Substitutions in a nanobody against a C1q domain-containing protein

Target, a C1q domain-containing protein from Eupercaria (possibly a single domain of it): CLTDQASCGCCLMQQQMHRMKKFFNTSLSQLEEELTKTRNVLNNVRSRSAFSVALTSENSFKCFGPFRDDKLITYTHVFINLGNGYDARTGIFTAPRSGVYSLALTVYSDAGSPGNTLAACAGLQVNSRVVAGPSEKNMQDQEDSATIVLAYHLKAGDQVTVNLPIGCFLCDDNSHYNTFSGFLLY

Starting nanobody (VHH): QWQLVESGGGLVQAGGSLRLSCTASGFTFSAALLGWYRQTAGNEREWVAFINNDGDTAYADSVKGRFTISRDNAKNTVYLQMNSLKPEDTAVYYCATITREDGRFRRYWGQGTPVTVSS

Computed backbone of the complex, before any changes:
Amino acid sequence: CLTDQASCGCCLMQQQMHRMKKFFNTSLSQLEEELTKTRNVLNNVRSRSAFSVALTSENSFKCFGPFRDDKLITYTHVFINLGNGYDARTGIFTAPRSGVYSLALTVYSDAGSPGNTLAACAGLQVNSRVVAGPSEKNMQDQEDSATIVLAYHLKAGDQVTVNLPIGCFLCDDNSHYNTFSGFLLY
Amino acid sequence: QWQLVESGGGLVQAGGSLRLSCTASGFTFSAALLGWYRQTAGNEREWVAFINNDGDTAYADSVKGRFTISRDNAKNTVYLQMNSLKPEDTAVYYCATITREDGRFRRYWGQGTPVTVSS
Repeated sequence: CLTDQASCGCCLMQQQMHRMKKFFNTSLSQLEEELTKTRNVLNNVRSRSAFSVALTSENSFKCFGPFRDDKLITYTHVFINLGNGYDARTGIFTAPRSGVYSLALTVYSDAGSPGNTLAACAGLQVNSRVVAGPSEKNMQDQEDSATIVLAYHLKAGDQVTVNLPIGCFLCDDNSHYNTFSGFLLY
Repeated sequence: QWQLVESGGGLVQAGGSLRLSCTASGFTFSAALLGWYRQTAGNEREWVAFINNDGDTAYADSVKGRFTISRDNAKNTVYLQMNSLKPEDTAVYYCATITREDGRFRRYWGQGTPVTVSS
């Protein structure tokens, strides 16, 4: 019976076993498909890295700086921190994964009168090396903001910070004019 | 409507001291960045000292150790204590502040107070 397909009783059993095999194979394919979808969603969530922060949450207008030495800017208001790469206590973003990141830095000031030097200045750093910063000469109109946006390759563990040079300051309140943000593109 | 008024300037001999004051009306200092600038004839204004709302201070290298900036928010007044004055400190001293008014950042300047240091 098990090896002879000419018997009608064995044929019915073989047909039912074939239907069961087909059902299990279909069910396994569906489960594999759902597992793959779930794995892809999980990997996408684990691979996401994005932060967006502002200088302060406070209602009162306050200034960070000026200081006697260069200081890392601590952005204390967190809009998003996916992947927990940004540490608001230190102002350091640590890339959780290698890849190409979009990094953006906005500083804002009232530019003041001609001949006055604005001290609203900042520099974007990767591993303590300056990679970009706003131009001092471009901040001479009456209300001025400077934004730097660049795509930059970071290795896992690379640290991105914003430096405040000696004599510079950033002033803000809960209007969030001064921001720092980034996200993993790939 | 807003106003910054400097006082305390004048003539002093080298090695002497002066205390400059700057009082605001029409707005409050409590959240503002406060500072002093100076300008010699034919030159751009240069910063001298700043103090922020948390009491952090910064000084230009030329005055570090000789000048001290302080603030009294209750009196809306910022002070610049100038010790061990040199003839090179001769300038018009300006009080400046950055504050927020009507949803905008505003910078205000005083009229200036002349300081002359004789040799």

Residues were numbered sequentially along each chain, not by an antibody scheme. All structures were predicted, and every outcome was computed from them rather than measured.

In the starting model, the nanobody's CDR2 lay along the target from Lys62 to Phe67, while Leu33 of CDR1 rested against target Cys63, Pro66, Phe169 and Cys171. CDR3 covered an aromatic patch formed by target Phe61, Tyr108, Phe169 and Tyr177, and reached the target's Asp110 and Asp173.

1. Phe50→Met + Arg100→Lys. In the starting design, Phe50 of CDR2 touched target Pro66. Arg100 of CDR3 lay against target Phe61, formed a salt bridge with Asp173 and hydrogen-bonded to Ser175 and Tyr177. Predicted binding was improved, and this mutant became the working design. Met50 reached target Gly167 and Phe169 as well as Pro66, while Lys100 kept the Phe61 contact and the salt bridge. Binder Asp54 also paired with target Lys62. The flexible methionine may have fitted the surface better, though the two substitutions were not separated here.

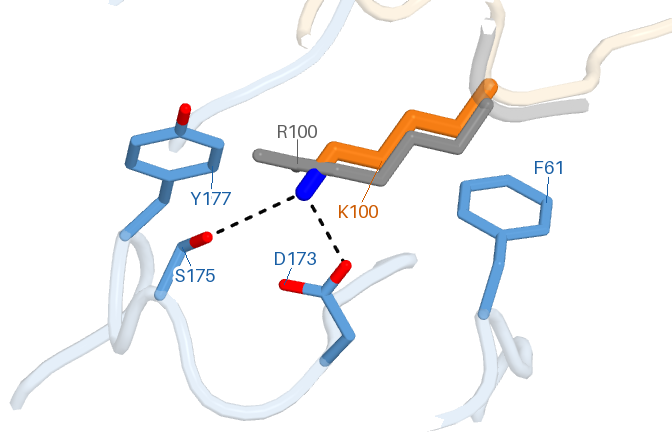
Arg100→Lys, with the old side chain in gray, the new one in orange, and target Phe61, Asp173, Ser175 and Tyr177 in blue. Here and below, any dashes link polar atoms that lie close in one sampled model; only those that persist from model to model count as bonds in the text.

2. Thr99→Trp + Phe105→Lys. In CDR3, Thr99 only grazed target Phe61, whereas Phe105 sat among target Phe61, Tyr108, Glu143, Cys171, Asp172 and Tyr177. The modelled interface deteriorated sharply, and both substitutions were dropped. The nanobody could not be placed reliably, so there were no new contacts to read. A charge in the aromatic patch was a plausible cause, but the bulky tryptophan could also have contributed.

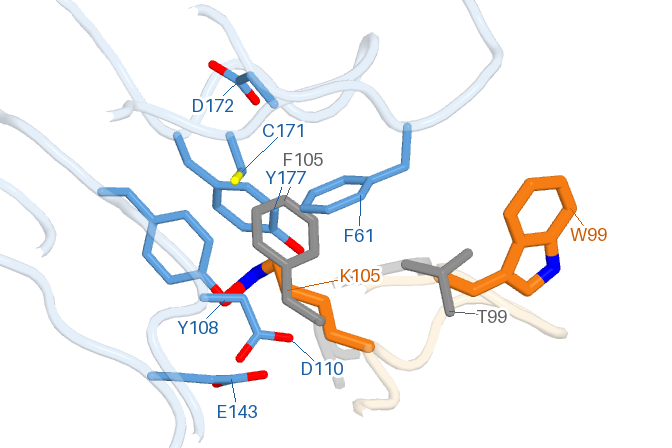
Thr99→Trp + Phe105→Lys, shown with target residues including Phe61, Tyr108, Cys171 and Tyr177.

3. Gly103→Phe. This CDR3 glycine had only marginal contact with target Tyr177. The substitution was predicted to be harmless but brought no gain, and it was not kept. Phe103 made a backbone hydrogen bond to Tyr177, while binder Asp54 lost its salt bridge. The added ring found no packing partner on the target, which probably explained the lack of benefit.

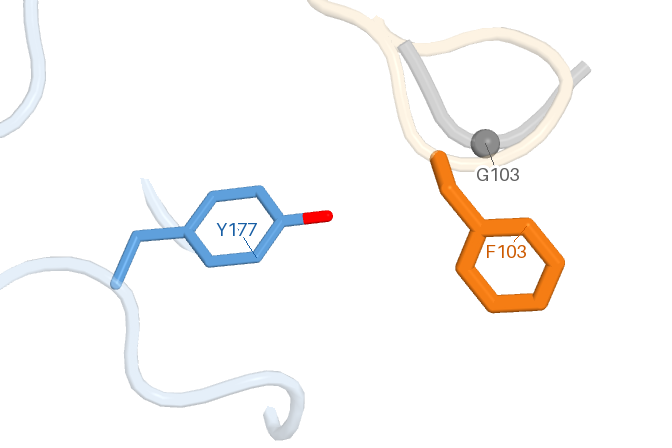
Gly103→Phe, shown with target Tyr177.

4. Thr57→Asp. Thr57 of CDR2 sat at the fringe of target Pro66, Phe67 and Arg68. The change was predicted to strengthen binding and entered the working design. Asp57 formed a salt bridge with target Arg68. As this was the only substitution, the likely reason was that a carboxylate now complemented a positive charge that the neutral threonine had scarcely engaged.

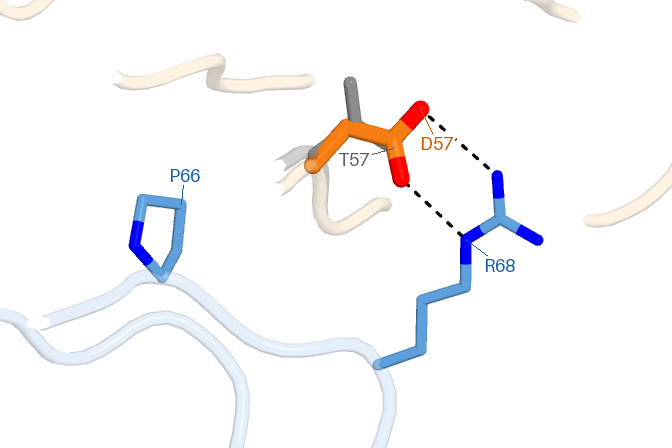
Thr57→Asp, shown with target Pro66 and Arg68.

5. Arg107→Tyr. In the working design, Arg107 of CDR3 formed a salt bridge with target Asp110 and touched Gly112. Predicted binding was essentially unchanged, so arginine stayed. Tyr107 kept the Gly112 contact without the salt bridge, while binder Met50 and Ile98 gained contacts with target Gly167 and Phe61, respectively. Either the charge pair was worth little, or packing elsewhere made up for it.

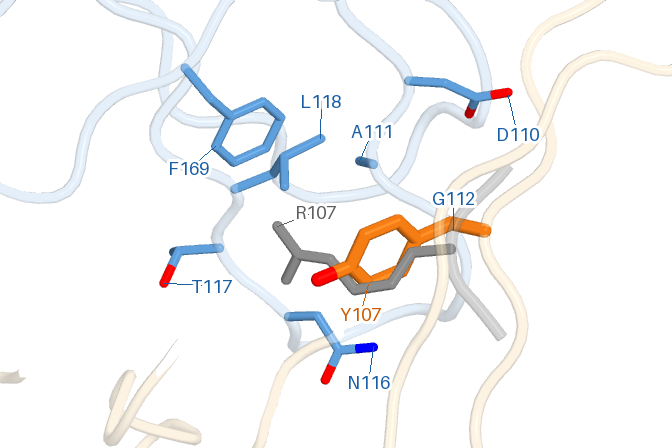
Arg107→Tyr, shown with target residues including Asp110, Ala111, Gly112 and Asn116.

6. Asn52→Leu. Asn52 of CDR2 lay against target Gly65 and hydrogen-bonded to the backbone of Cys63 and Gly65. This single substitution was predicted to be very harmful and was discarded. No trustworthy binding arrangement emerged. Leucine is close to asparagine in size, but its side chain cannot form hydrogen bonds, suggesting that the amide had anchored CDR2 to the target's exposed backbone.

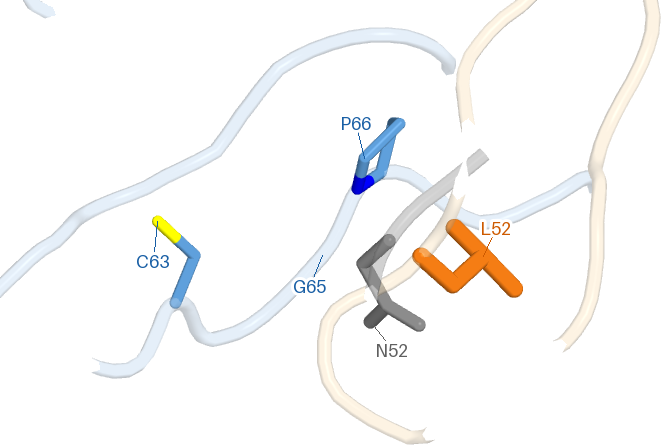
Asn52→Leu, shown with target Cys63, Gly65 and Pro66.

7. Met50→Phe + Asp57→Thr. Both positions returned to their starting residues. Met50 had touched target Pro66 and Phe169, and Asp57 had paired with target Arg68. Predicted binding was greatly reduced, and the working design stood. Phe50 touched the same residues as methionine, but Thr57 made only glancing contacts, and the bridge from binder Asp54 to target Lys62 also disappeared. Lost charge pairing seemed the likelier cause, although a cost at position 50 could not be excluded.

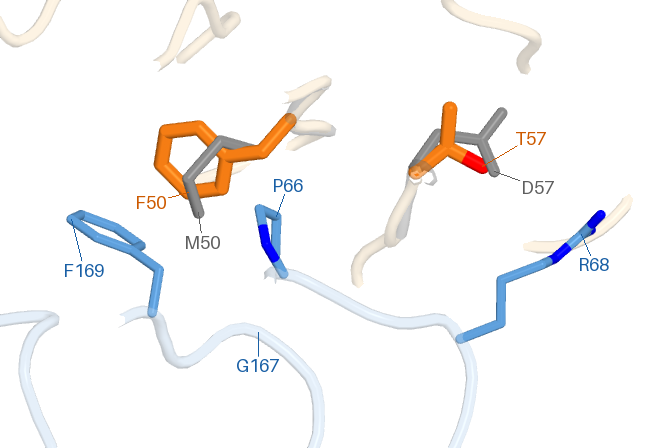
Met50→Phe + Asp57→Thr, shown with target Pro66, Arg68, Gly167 and Phe169.

8. Lys100→Glu + Arg104→Gly. In CDR3, Lys100 touched target Phe61, paired with Asp173 and hydrogen-bonded to Ser175, while Arg104 lay against target Glu143. The pair was predicted to weaken binding and was not adopted. Glu100 still touched Phe61 but put a negative charge beside Asp173, and Gly104 merely brushed target Tyr108 and Tyr177. Repulsion in place of attraction was a reasonable explanation, though the glycine also gave up a contact and may have loosened the loop.

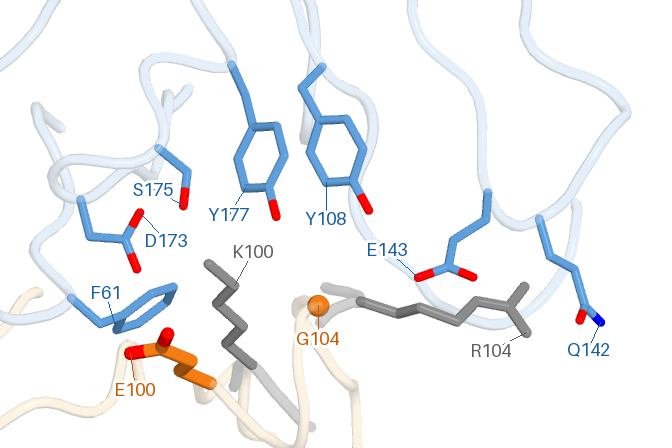
Lys100→Glu + Arg104→Gly, shown with target residues including Phe61, Glu143, Asp173 and Ser175.

9. Ala58→Pro + Tyr59→Asp. In CDR2, Ala58 rested on target Pro66, and Tyr59 hardly reached target Arg68. The modelled interface deteriorated, and neither change was retained. Pro58 touched target Pro66 and Phe67, and Asp59 gained a salt bridge with Arg68, so the contacts did not explain the result. Proline may have strained the backbone, or another carboxylate may have been unfavorable in an already acidic CDR2.

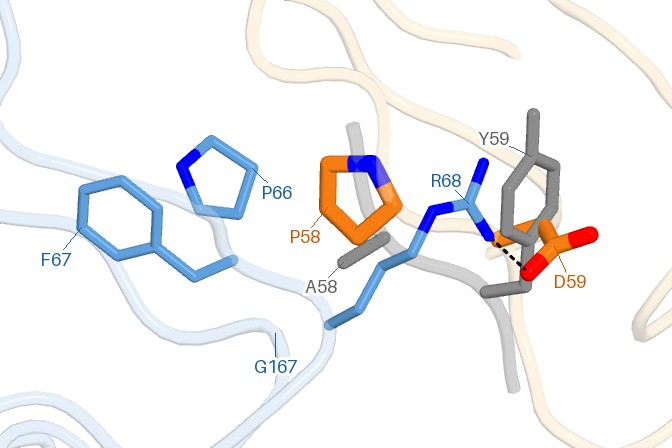
Ala58→Pro + Tyr59→Asp, shown with target Pro66, Phe67, Arg68 and Gly167.

10. Leu33→Met + Phe105→Lys. Leu33 touched target Cys63 and Phe169. Phe105 nestled against target Phe61, Tyr108, Cys171 and Tyr177, with a backbone hydrogen bond to Glu143. Predicted binding fell steeply, and the mutant was set aside. Met33 kept leucine's contacts and added target Pro66. Lys105 lay against target Tyr108 and Asp110 and bonded to the Ser109 backbone, but lost Phe61, Cys171 and Tyr177. That lost packing was the probable cause, consistent with mutant 2, although the lysine was never tried alone.

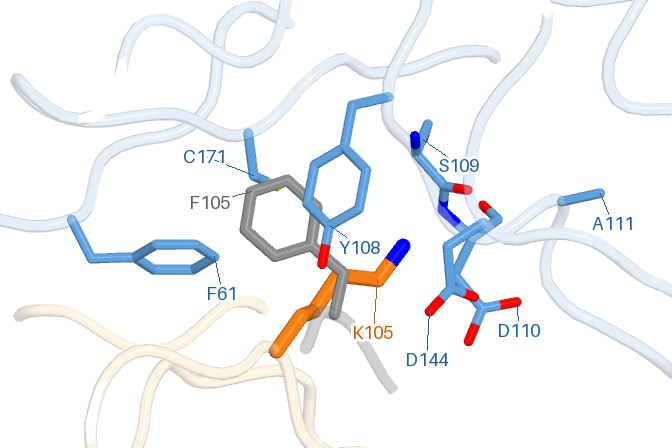
Phe105→Lys, shown with target residues including Phe61, Tyr108, Ser109 and Asp110.

11. Leu33→Phe + Asp57→Glu. Leu33 contacted target Cys63 and Phe169, and Asp57 was paired with target Arg68. Together the substitutions were predicted to be strongly harmful, and both were rejected. Phe33 kept those contacts and added target Pro66, while Glu57 preserved the salt bridge, leaving no obvious cause in the contacts. Both side chains were larger, so crowding by the ring or poorer geometry from the longer acid was possible.

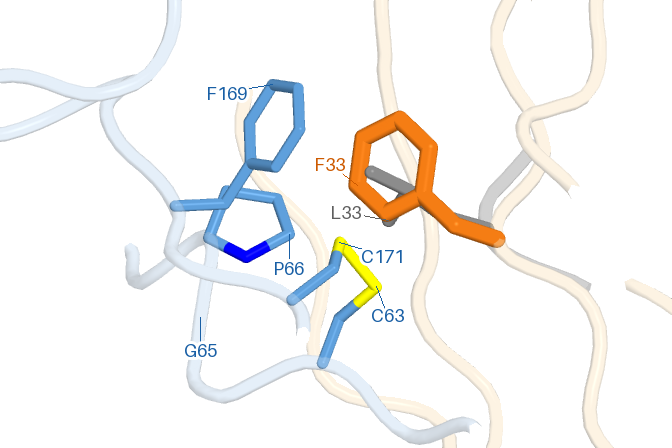
Leu33→Phe, shown with target Cys63, Gly65, Pro66, Phe169 and Cys171.

12. Phe105→Trp. The phenylalanine occupied the patch formed by target Phe61, Tyr108, Cys171 and Tyr177. Predicted binding was about the same, and the working design kept Phe105. Trp105 held all of these partners and extended to target Ser109 and Asp110. The patch apparently had room for a larger aromatic ring but did not reward the extra reach.

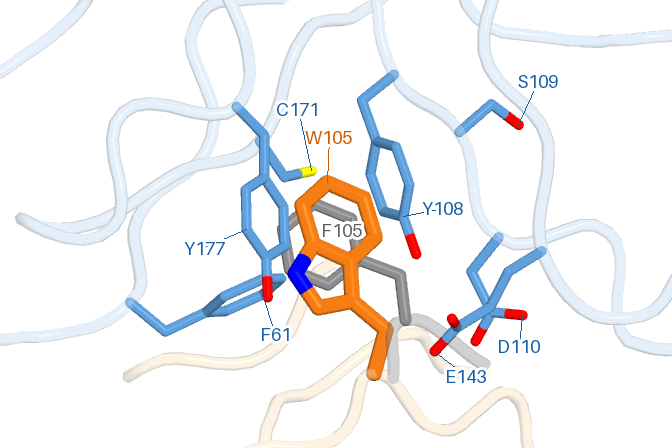
Phe105→Trp, shown with target residues including Phe61, Tyr108, Cys171 and Tyr177.

13. Ile98→Trp + Arg107→Thr. In CDR3, Ile98 touched target Phe169, while Arg107 paired with target Asp110 and contacted Gly112. The modelled interface improved, and both substitutions were carried forward. Trp98 lay against Phe169, and Thr107 hydrogen-bonded to the Asp110 backbone while still touching Gly112. Binder Trp47, Met50 and Asn52 gained contacts with target Ile166, Gly167 and Pro66, respectively. A broader ring at 98, a compact polar residue at 107, or both may have let the nanobody settle more closely.

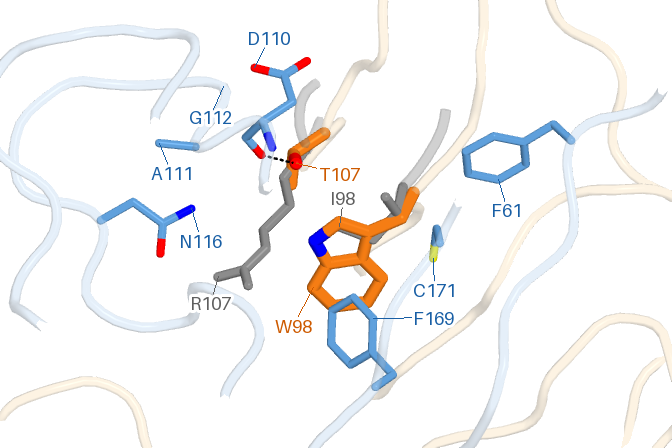
Ile98→Trp + Arg107→Thr, shown with target residues including Phe61, Asp110, Gly112 and Phe169.

14. Ile51→Pro + Asn52→Pro. Ile51 of CDR2 skimmed target Pro66, while Asn52 touched target Gly65 and Pro66 and hydrogen-bonded to the Gly65 backbone. The pair was predicted to weaken binding severely and was dropped. The modelled complex was too uncertain for contacts to be assigned. As in mutant 6, the asparagine amide was gone, and consecutive prolines may also have distorted CDR2.

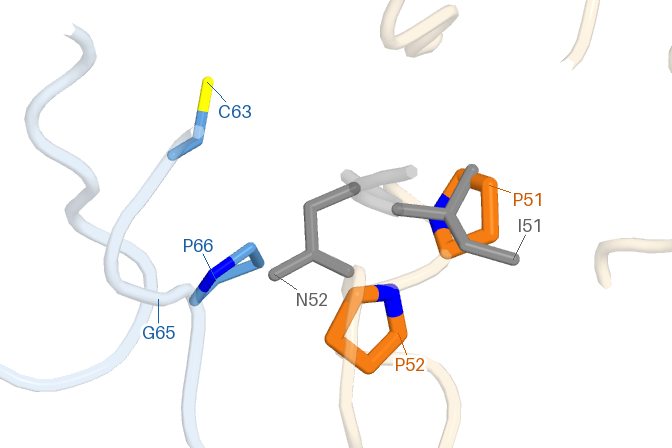
Ile51→Pro + Asn52→Pro, shown with target Cys63, Gly65 and Pro66.

15. Met50→Phe + Phe105→Ile. Met50 touched target Pro66, Gly167 and Phe169, and Phe105 touched target Phe61, Tyr108, Cys171, Asp172 and Tyr177. Predicted binding was effectively unchanged, and the working design stayed as it was. Phe50 matched methionine's contacts. Ile105 retained Phe61, Tyr108 and Cys171, and binder Gly103 gained a backbone hydrogen bond to target Tyr177. Hydrophobic character therefore seemed more important at 105 than an aromatic ring as such.

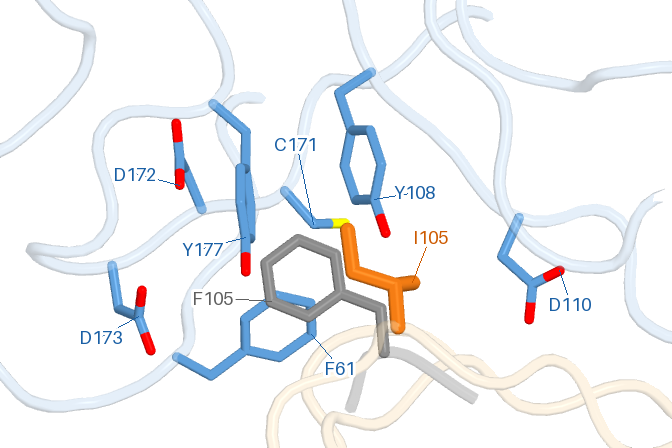
Phe105→Ile, shown with target residues including Phe61, Tyr108, Cys171 and Tyr177.

The best design overall was mutant 13: QWQLVESGGGLVQAGGSLRLSCTASGFTFSAALLGWYRQTAGNEREWVAMINNDGDDAYADSVKGRFTISRDNAKNTVYLQMNSLKPEDTAVYYCATWTKEDGRFRTYWGQGTPVTVSS

It carried Phe50→Met + Thr57→Asp + Ile98→Trp + Arg100→Lys + Arg107→Thr. Its predicted binding was greatly improved over the start, and its interface was modelled with moderate confidence.

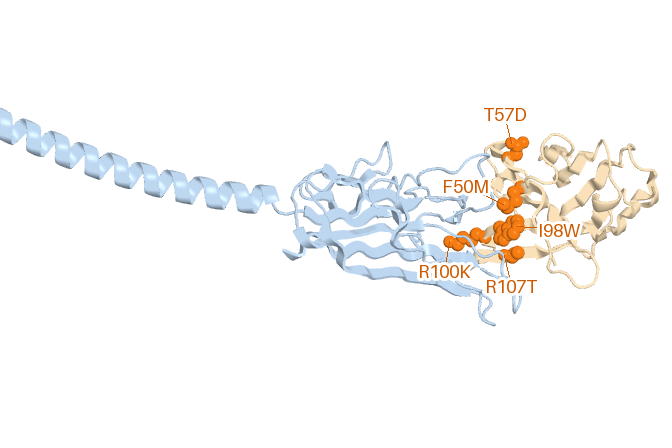
The whole final complex, with the target in pale blue, the nanobody in pale orange and the side chains that differ from the start as orange spheres.

Against this target, the predictions favored hydrophobic packing supported by well-matched polar contacts. Binder position 105 suited a sizeable hydrophobic residue against target Phe61, Tyr108 and Cys171. Phenylalanine and tryptophan both served, as did isoleucine alongside Phe50. Binder Leu33, Met50 and Trp98 covered target Phe169, with phenylalanine apparently acceptable at 50 in at least one setting.

Among the binder's polar residues, the predictions favored Asn52 against the backbone of target Gly65, Asp57 opposite target Arg68, and a positive residue at 100 opposite target Asp173. Asp57 was the only gain traced to a single substitution. Position 107 did not appear to need a charge, and threonine did well there together with Trp98.

The predictions argued against replacing binder Asn52 with a residue unable to make its hydrogen bonds. On the less direct evidence of paired substitutions, they also disfavored lysine at 105, an acid at 100 with glycine at 104, prolines in CDR2, and enlarging positions 33 and 57 together. Extra contacts alone, even a new salt bridge, did not guarantee better predicted binding.